# Substitutions in a minibinder against a C-type lectin domain of mouse macrophage mannose receptor 1

The binder covered a largely nonpolar helical surface, and the residues bordering it, on a C-type lectin domain of mouse macrophage mannose receptor 1. It was 86 residues long and met the target with two helices. All structures and outcomes were computed, and none was tested experimentally.

Target sequence: YGKSSYSLMKLKLPWHEAETYCKDHTSLLASILDPYSNAFAWMKMHPFNVPIWIALNSNLTNNEYTWTDRWRVRYTNWGADEPKLKSACVYMDVDGYWRTSYCNESFYFLCK

Starting binder: NEEKKRLKREAEKLLKKVEKEDRKAVEKFEEVLEKIMERRARAAAGGPSEEQEERDERILEFFMKILRMFLKIKNILKKIIKYLSQ

Structure prediction before any mutation:
């Protein structure tokens, strides 16, 4: 289970390019399905003090947030006043909370 | 002046100490989280009880608060060092 499955990719990419990068390396942009996985993911990024893309985004038509690996969205860890952008991608911030940003912004990211 | 240089050196020493304690807290959190996940993997087919789940989630919140506190302290010290470097 989740303890060593996350790998921090030490390059900055826009969200869609990060998703493609993980797929090209036989992995997937990280989905986070429970608070324990959130803690493991956060601990991978915490020493580097950087925000990271996760595999959550909203579709353009209804602004519903979904995981790209098609797991159901049951657990969330939204920061205050989030989600606040429409048609956005989601990153985990340095405090472990999830926030929205424009998908063309470049962040480090996690593959699983 | 000499006082600013002394205060800067002391702030830098404190930042290094805080960074060391942060790493220790991360290592402890990893250890505790691994024990929680081992216990959850061994639970019967129904998984852990609601009481165990609530306790485990409180433990996660406790460590997350501690690590967020270290982040805030490090940011404050870095700002102080920046001002003392003028």
């Amino acid at each position: 289970y989740g303890k060593s499955s996350y790998s921090l990719m030490k390059l900055k990419l826009p969200w869609h390019e990060a998703e493609t990068y993980c797929k090209d390396h036989t992995s997937l942009l990280a989905s986070i399905l429970d608070p324990y996985s959130n803690a493991f993911a956060w601990m991978k990024m915490h020493p580097f003090n950087v925000p990271i893309w996760i595999a959550l985004n909203s579709n353009l038509t209804n602004n519903e947030y979904t995981w790209t690996d098609r797991w159901r969205v049951r657990y969330t860890n939204w920061g205050a006043d989030e989600p606040k952008l429409k048609s956005a991608c989601v990153y985990m911030d340095v405090d472990g909370y999830w926030r929205t940003s424009y998908c063309n912004e470049s962040f480090y990211f996690l593959c699983k | 002046n000499e006082e600013k240089k002394r205060l800067k050196r002391e702030a830098e020493k404190l930042l290094k100490k805080v960074e060391k304690e942060d790493r220790k807290a991360v290592e402890k959190f990893e250890e505790v989280l691994e024990k929680i996940m081992e216990r959850r993997a061994r639970a019967a087919a129904g998984g852990p009880s609601e009481e165990q789940e609530e306790r485990d989630e409180r433990i996660l919140e406790f460590f997350m608060k501690i690590l967020r506190m270290f982040l805030k302290i490090k940011n404050i010290l870095k700002k102080i060092i920046k001002y003392l470097s003028q």

Initially, binder helix 1 lay against target Tyr36, Ala39, Phe40, Met43 and His46, while helix 2 ran from Pro35 past Trp42 to Asp95. Each step modified the incumbent, the best design up to that point.

(1) Mutant p.Glu57Leu/p.Leu71Gly showed enhanced predicted binding and became the incumbent. On helix 2, Glu57 had only grazed target Pro35 and Tyr36, whereas leucine packed against both, plausibly suiting their rings better than a carboxylate. Gly71 gave up packing on target Val94, and binder Asn75 gained a hydrogen bond to target Asn49. Neither substitution was tested alone.

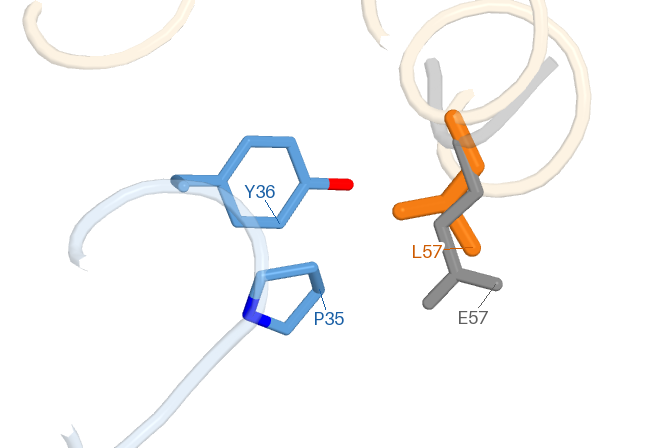
Binder p.Glu57Leu beside target Pro35 and Tyr36, with the old side chain gray, the new one orange and target residues blue. In every panel, a dashed line is a polar contact in that particular model; a bond that most other predictions lack is treated as absent in the text.

(2) Variant p.Asp22Tyr/p.Asp56Leu was predicted to be strongly affinity-lowering. Tyr22 kept the hydrogen bond to target His46, and Leu56 still touched target Tyr36. The damage may have been indirect, since binder Phe29, Leu67 and Asn75 lost their contacts with target Ala39, His46 and Asn49, respectively.

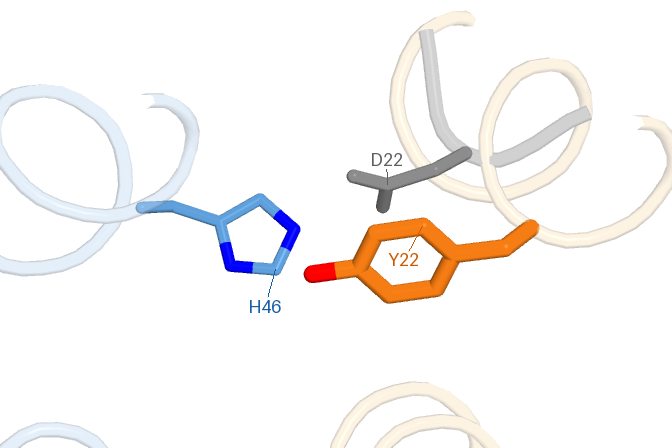
Binder p.Asp22Tyr beside target His46.

(3) For p.Val26Leu/p.Arg40Lys, binding was expected to be stronger than the incumbent's, and both substitutions were kept. On helix 1, Val26 had scarcely reached target Met43 and His46. The longer leucine rested on both and on Pro47, suggesting that it filled unused space. Lys40 lay against target Tyr36 as arginine had, although a contribution from it could not be excluded.

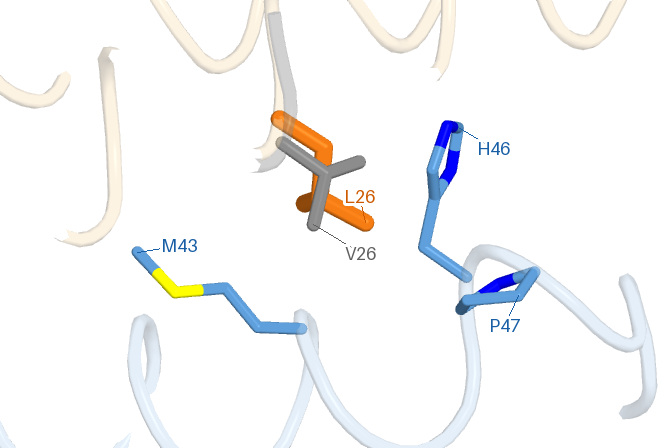
Binder p.Val26Leu beside target Met43, His46 and Pro47.

(4) With p.Leu33Met/p.Leu57Phe/p.Leu67Ile, modelled binding worsened greatly. Met33, central to the interface, lost target Ala39, and Phe57 kept target Pro35 but lost Tyr36, as did binder Ile36 and Glu53. Ile67 retained target Trp42 and His46. All three replacements were hydrophobic, so shape probably mattered as well as nonpolar character.

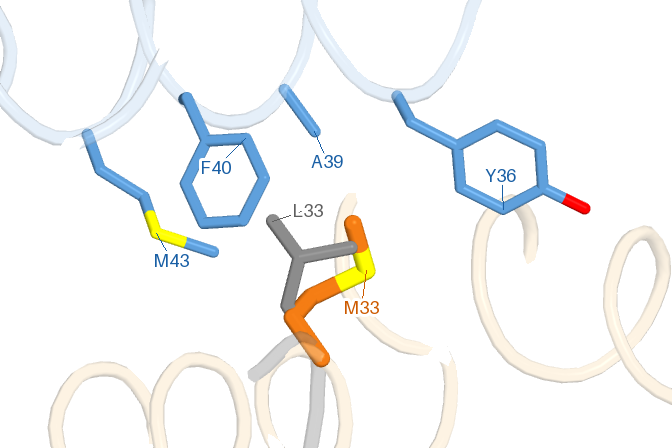
Binder p.Leu33Met beside target Tyr36, Ala39, Phe40 and Met43.

(5) When the binder carried p.Glu30Ser/p.Arg68Val, its predicted affinity held about steady, and the incumbent stayed. Ser30 still touched target Met43. Val68 remained against target Asp95 but lacked arginine's hydrogen bond to that backbone and its packing on Tyr97, so those interactions appeared dispensable here.

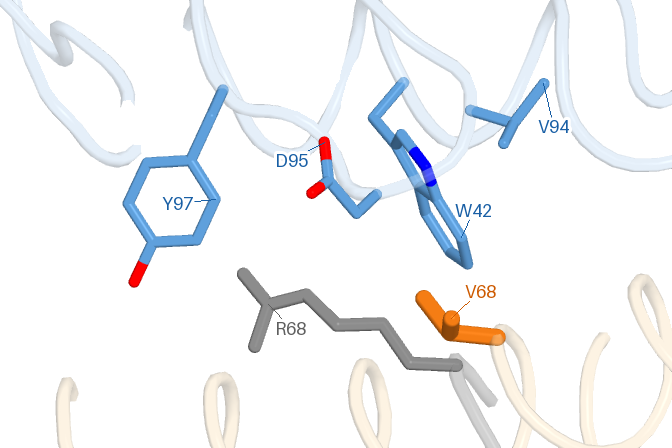
Binder p.Arg68Val beside target Trp42, Val94, Asp95 and Tyr97.

(6) Mutant p.Leu26Phe/p.Leu67Phe roughly preserved predicted binding and was not adopted. Phe26 added target Trp42 to the contacts leucine had made, while Phe67 kept Trp42 but left His46. Binder Arg68 gained a hydrogen bond to target Tyr97, and some helix 1 packing disappeared. The gains and losses may have cancelled.

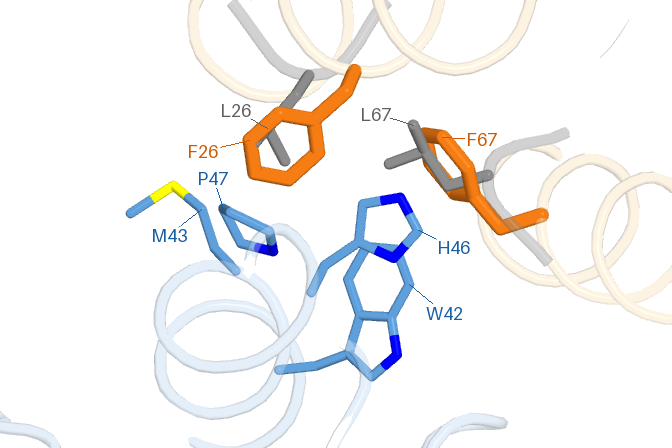
Binder p.Leu26Phe/p.Leu67Phe beside target Trp42, Met43, His46 and Pro47.

(7) Variant p.Asp22His/p.Lys74Tyr was computed to be affinity-lowering. His22 maintained the hydrogen bond to target His46, but nearby binder Leu26 came away from Met43 and His46, perhaps disturbed by the larger ring. Lys74 had been marginal to the interface, and tyrosine found no lasting contact there.

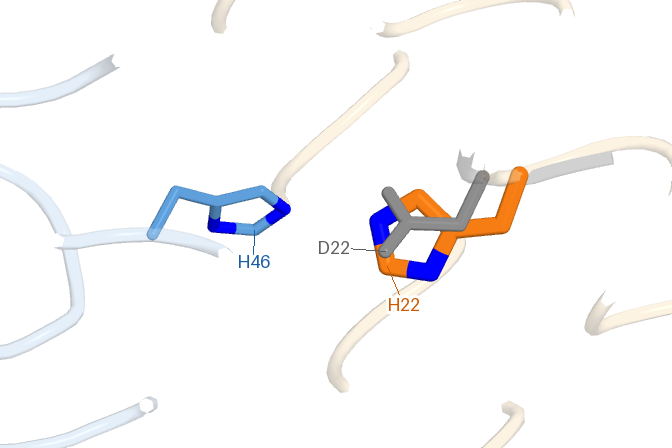
Binder p.Asp22His beside target His46.

(8) For p.Leu26Lys/p.Phe29Met/p.Leu67Ala, expected binding was far weaker than the incumbent's. Lys26 lost target His46 and Pro47, and the small Ala67 also lost His46, whereas Met29 retained Ala39 and Met43. Removing both leucines from around the target histidine was a likely cause.

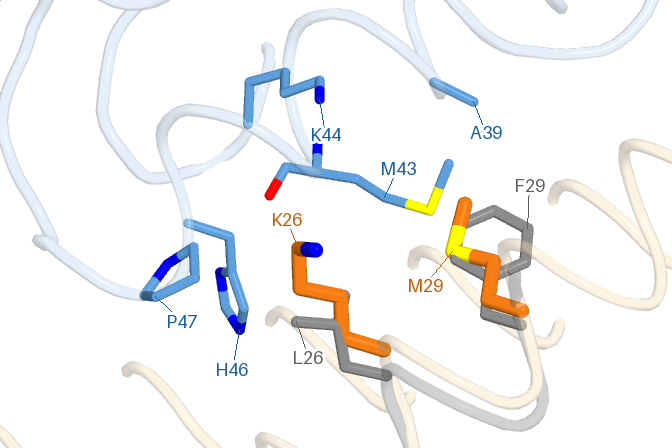
Binder p.Leu26Lys/p.Phe29Met beside target Ala39, Met43, His46 and Pro47.

(9) The predicted consequence of p.Glu30Asp/p.Leu67Lys was much poorer binding. Asp30 formed a salt bridge with target Lys3, and Lys67 hydrogen-bonded to target His46, but binder Asp22 lost its hold on that histidine. The new polar pairs may not have repaid this loss or the cost of placing a charge where leucine had packed.

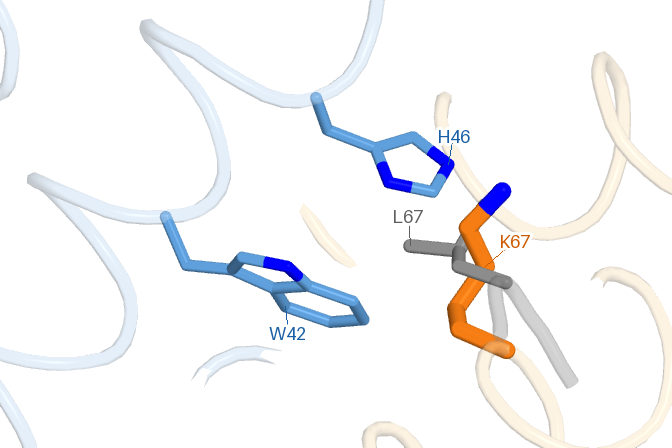
Binder p.Leu67Lys beside target Trp42 and His46.

(10) When the binder carried p.Leu26Asp/p.Glu30Asn/p.Leu57Tyr, its computed affinity fell sharply. Short, charged Asp26 no longer met target His46 or Pro47, and Asn30 only brushed Met43, consistent with a need for nonpolar cover over this patch. Tyr57 kept target Pro35 and Tyr36, while the hydrogen bond to Tyr36 passed from binder Glu53 to Asp56.

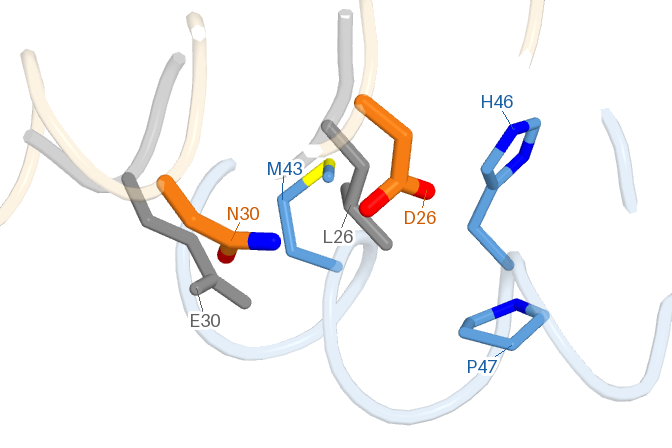
Binder p.Leu26Asp/p.Glu30Asn beside target Met43, His46 and Pro47.

(11) Mutant p.Asp22Tyr/p.Ile36Phe/p.Arg68Tyr showed greatly diminished predicted binding. Tyr68 lay on target Val94 and Asp95 without the backbone hydrogen bond, and binder Phe36 stayed on target Tyr36. Tyr22 still bonded to target His46, but binder Leu26 left Met43 and His46, as in step 7. A new salt bridge from binder Lys40 to target Asp34 evidently did not compensate.

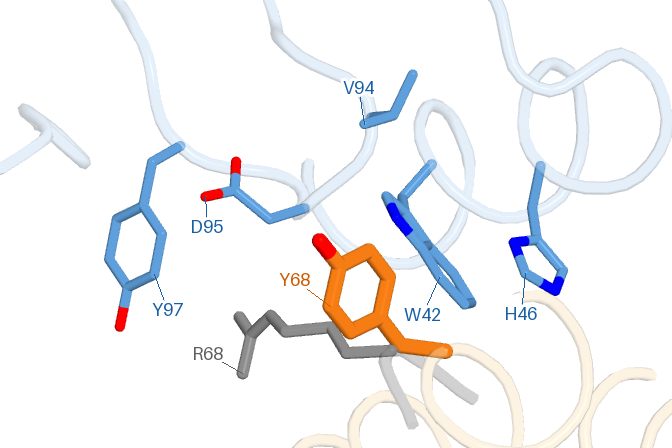
Binder p.Arg68Tyr beside target Trp42, Val94, Asp95 and Tyr97.

(12) Variant p.Asp22Glu/p.Arg68Lys was modelled as affinity-lowering. Both charges were conserved, as were the hydrogen bonds to target His46 and the Asp95 backbone. However, binder Leu26 lost target His46 and Pro47, and binder Met37 lost target Phe40. Even one extra methylene at position 22 may have unsettled the neighbouring packing.

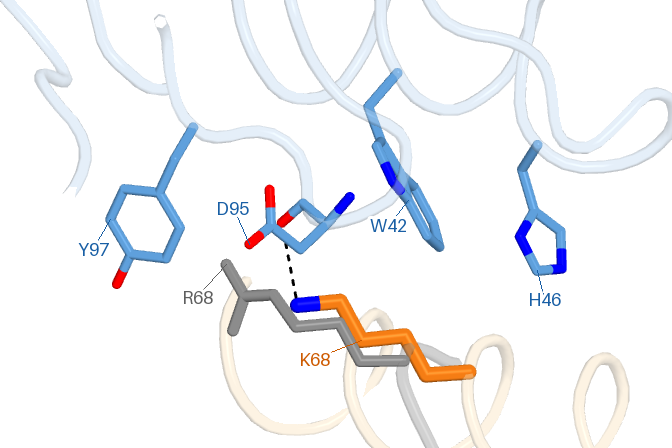
Binder p.Arg68Lys beside target Trp42, His46, Asp95 and Tyr97.

(13) For p.Glu30Tyr/p.Glu34Asp, binding was expected to be on par with that of the incumbent, which remained. Tyr30 touched target Phe40 as well as Met43. That gain was possibly offset, since binder Asp34 met target Lys3 without the former salt bridge and binder Leu33 lost target Ala39.

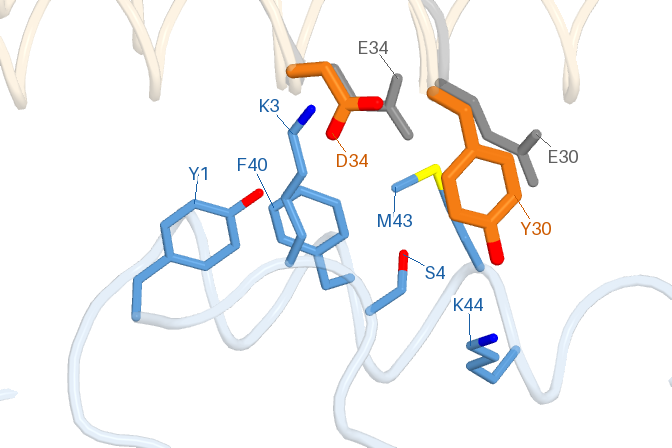
Binder p.Glu30Tyr/p.Glu34Asp beside target Lys3, Phe40 and Met43.

(14) With p.Asp22Glu/p.Arg68Glu, modelled binding worsened markedly. Glu68 lost target Asp95 and Tyr97, Glu22 kept its bond to target His46, and binder Leu26 left target Pro47. This variant differed from that of step 12 only at position 68, so the larger decline suggested repulsion between glutamate and target Asp95.

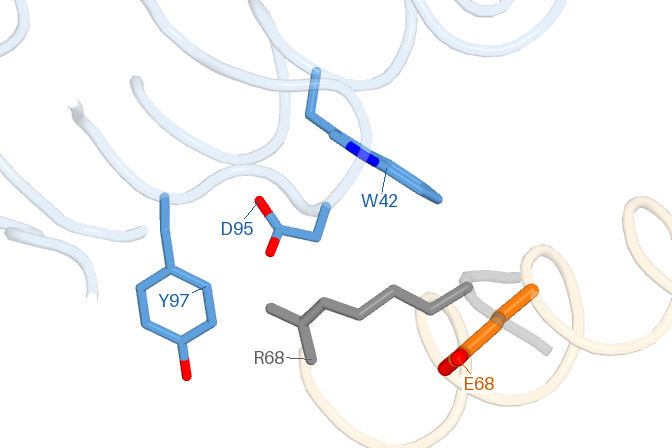
Binder p.Arg68Glu beside target Trp42, Asp95 and Tyr97.

(15) When the binder carried p.Asp56Asn/p.Leu60Ile/p.Asn75Ser, its predicted affinity rose, and it became the incumbent. Along helix 2, Asn56 stayed on target Tyr36, Ile60 kept Tyr36 but lost Pro35 and Ala39, and Ser75 gave up the hydrogen bond to target Asn49. Binder Phe29 gained target Trp42, while binder Leu33 left Tyr36. These changes, mostly losses, did not explain the improvement.

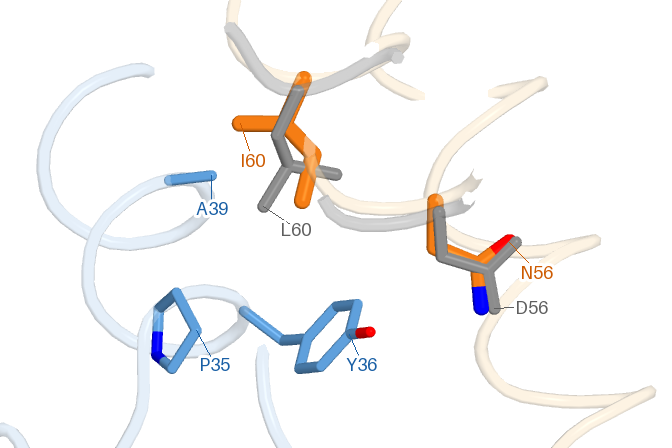
Binder p.Asp56Asn/p.Leu60Ile beside target Pro35, Tyr36 and Ala39.

(16) Mutant p.Leu14Ile/p.Glu34Asp/p.Glu61Ala left predicted binding about the same and was not retained. Binder positions 14 and 61 had no persistent target contact before or after. Binder Asp34 formed a salt bridge with target Lys3, which glutamate had only skimmed in this incumbent, suggesting that the pairing was worth little.

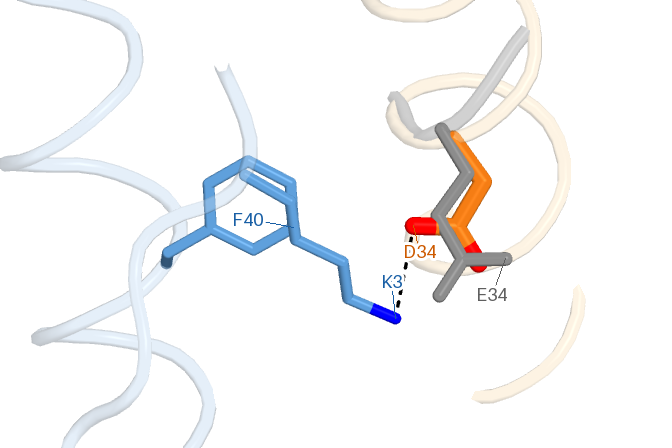
Binder p.Glu34Asp beside target Lys3 and Phe40.

The best design combined steps 1, 3 and 15 as p.Val26Leu/p.Arg40Lys/p.Asp56Asn/p.Glu57Leu/p.Leu60Ile/p.Leu71Gly/p.Asn75Ser. It was predicted to bind far better than the starting design, with a confidently modelled interface.

Final binder: NEEKKRLKREAEKLLKKVEKEDRKALEKFEEVLEKIMERKARAAAGGPSEEQEERNLRIIEFFMKILRMFGKIKSILKKIIKYLSQ

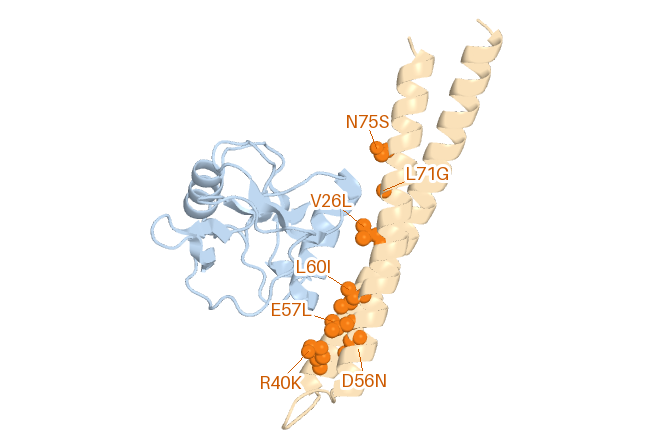
The final complex, with the target pale blue, the binder pale orange and side chains that differ from the start as orange spheres.

Overall, the predictions favored closely fitted nonpolar cover along the target helix, although grouped substitutions left individual preferences as inferences. Binder Leu57 covered target Pro35 and Tyr36, with binder Ile36, Met37, Lys40, Asn56, Ile60 and a hydrogen-bonding Glu53 also surrounding that tyrosine. Binder Phe29, Leu33 and Met64 covered the middle, at target Ala39, Phe40, Trp42 and Met43. Around target His46, the favored binder residues were a short, hydrogen-bonding Asp22 and leucines at 26 and 67, where a pair of phenylalanines was also tolerated.

The predictions argued against larger side chains at binder position 22, charge at 26 or 67, and an acid at 68, where arginine was retained but valine was tolerated. Positions 30 and 34 accepted some variation, and no variant that added a salt bridge improved on the incumbent.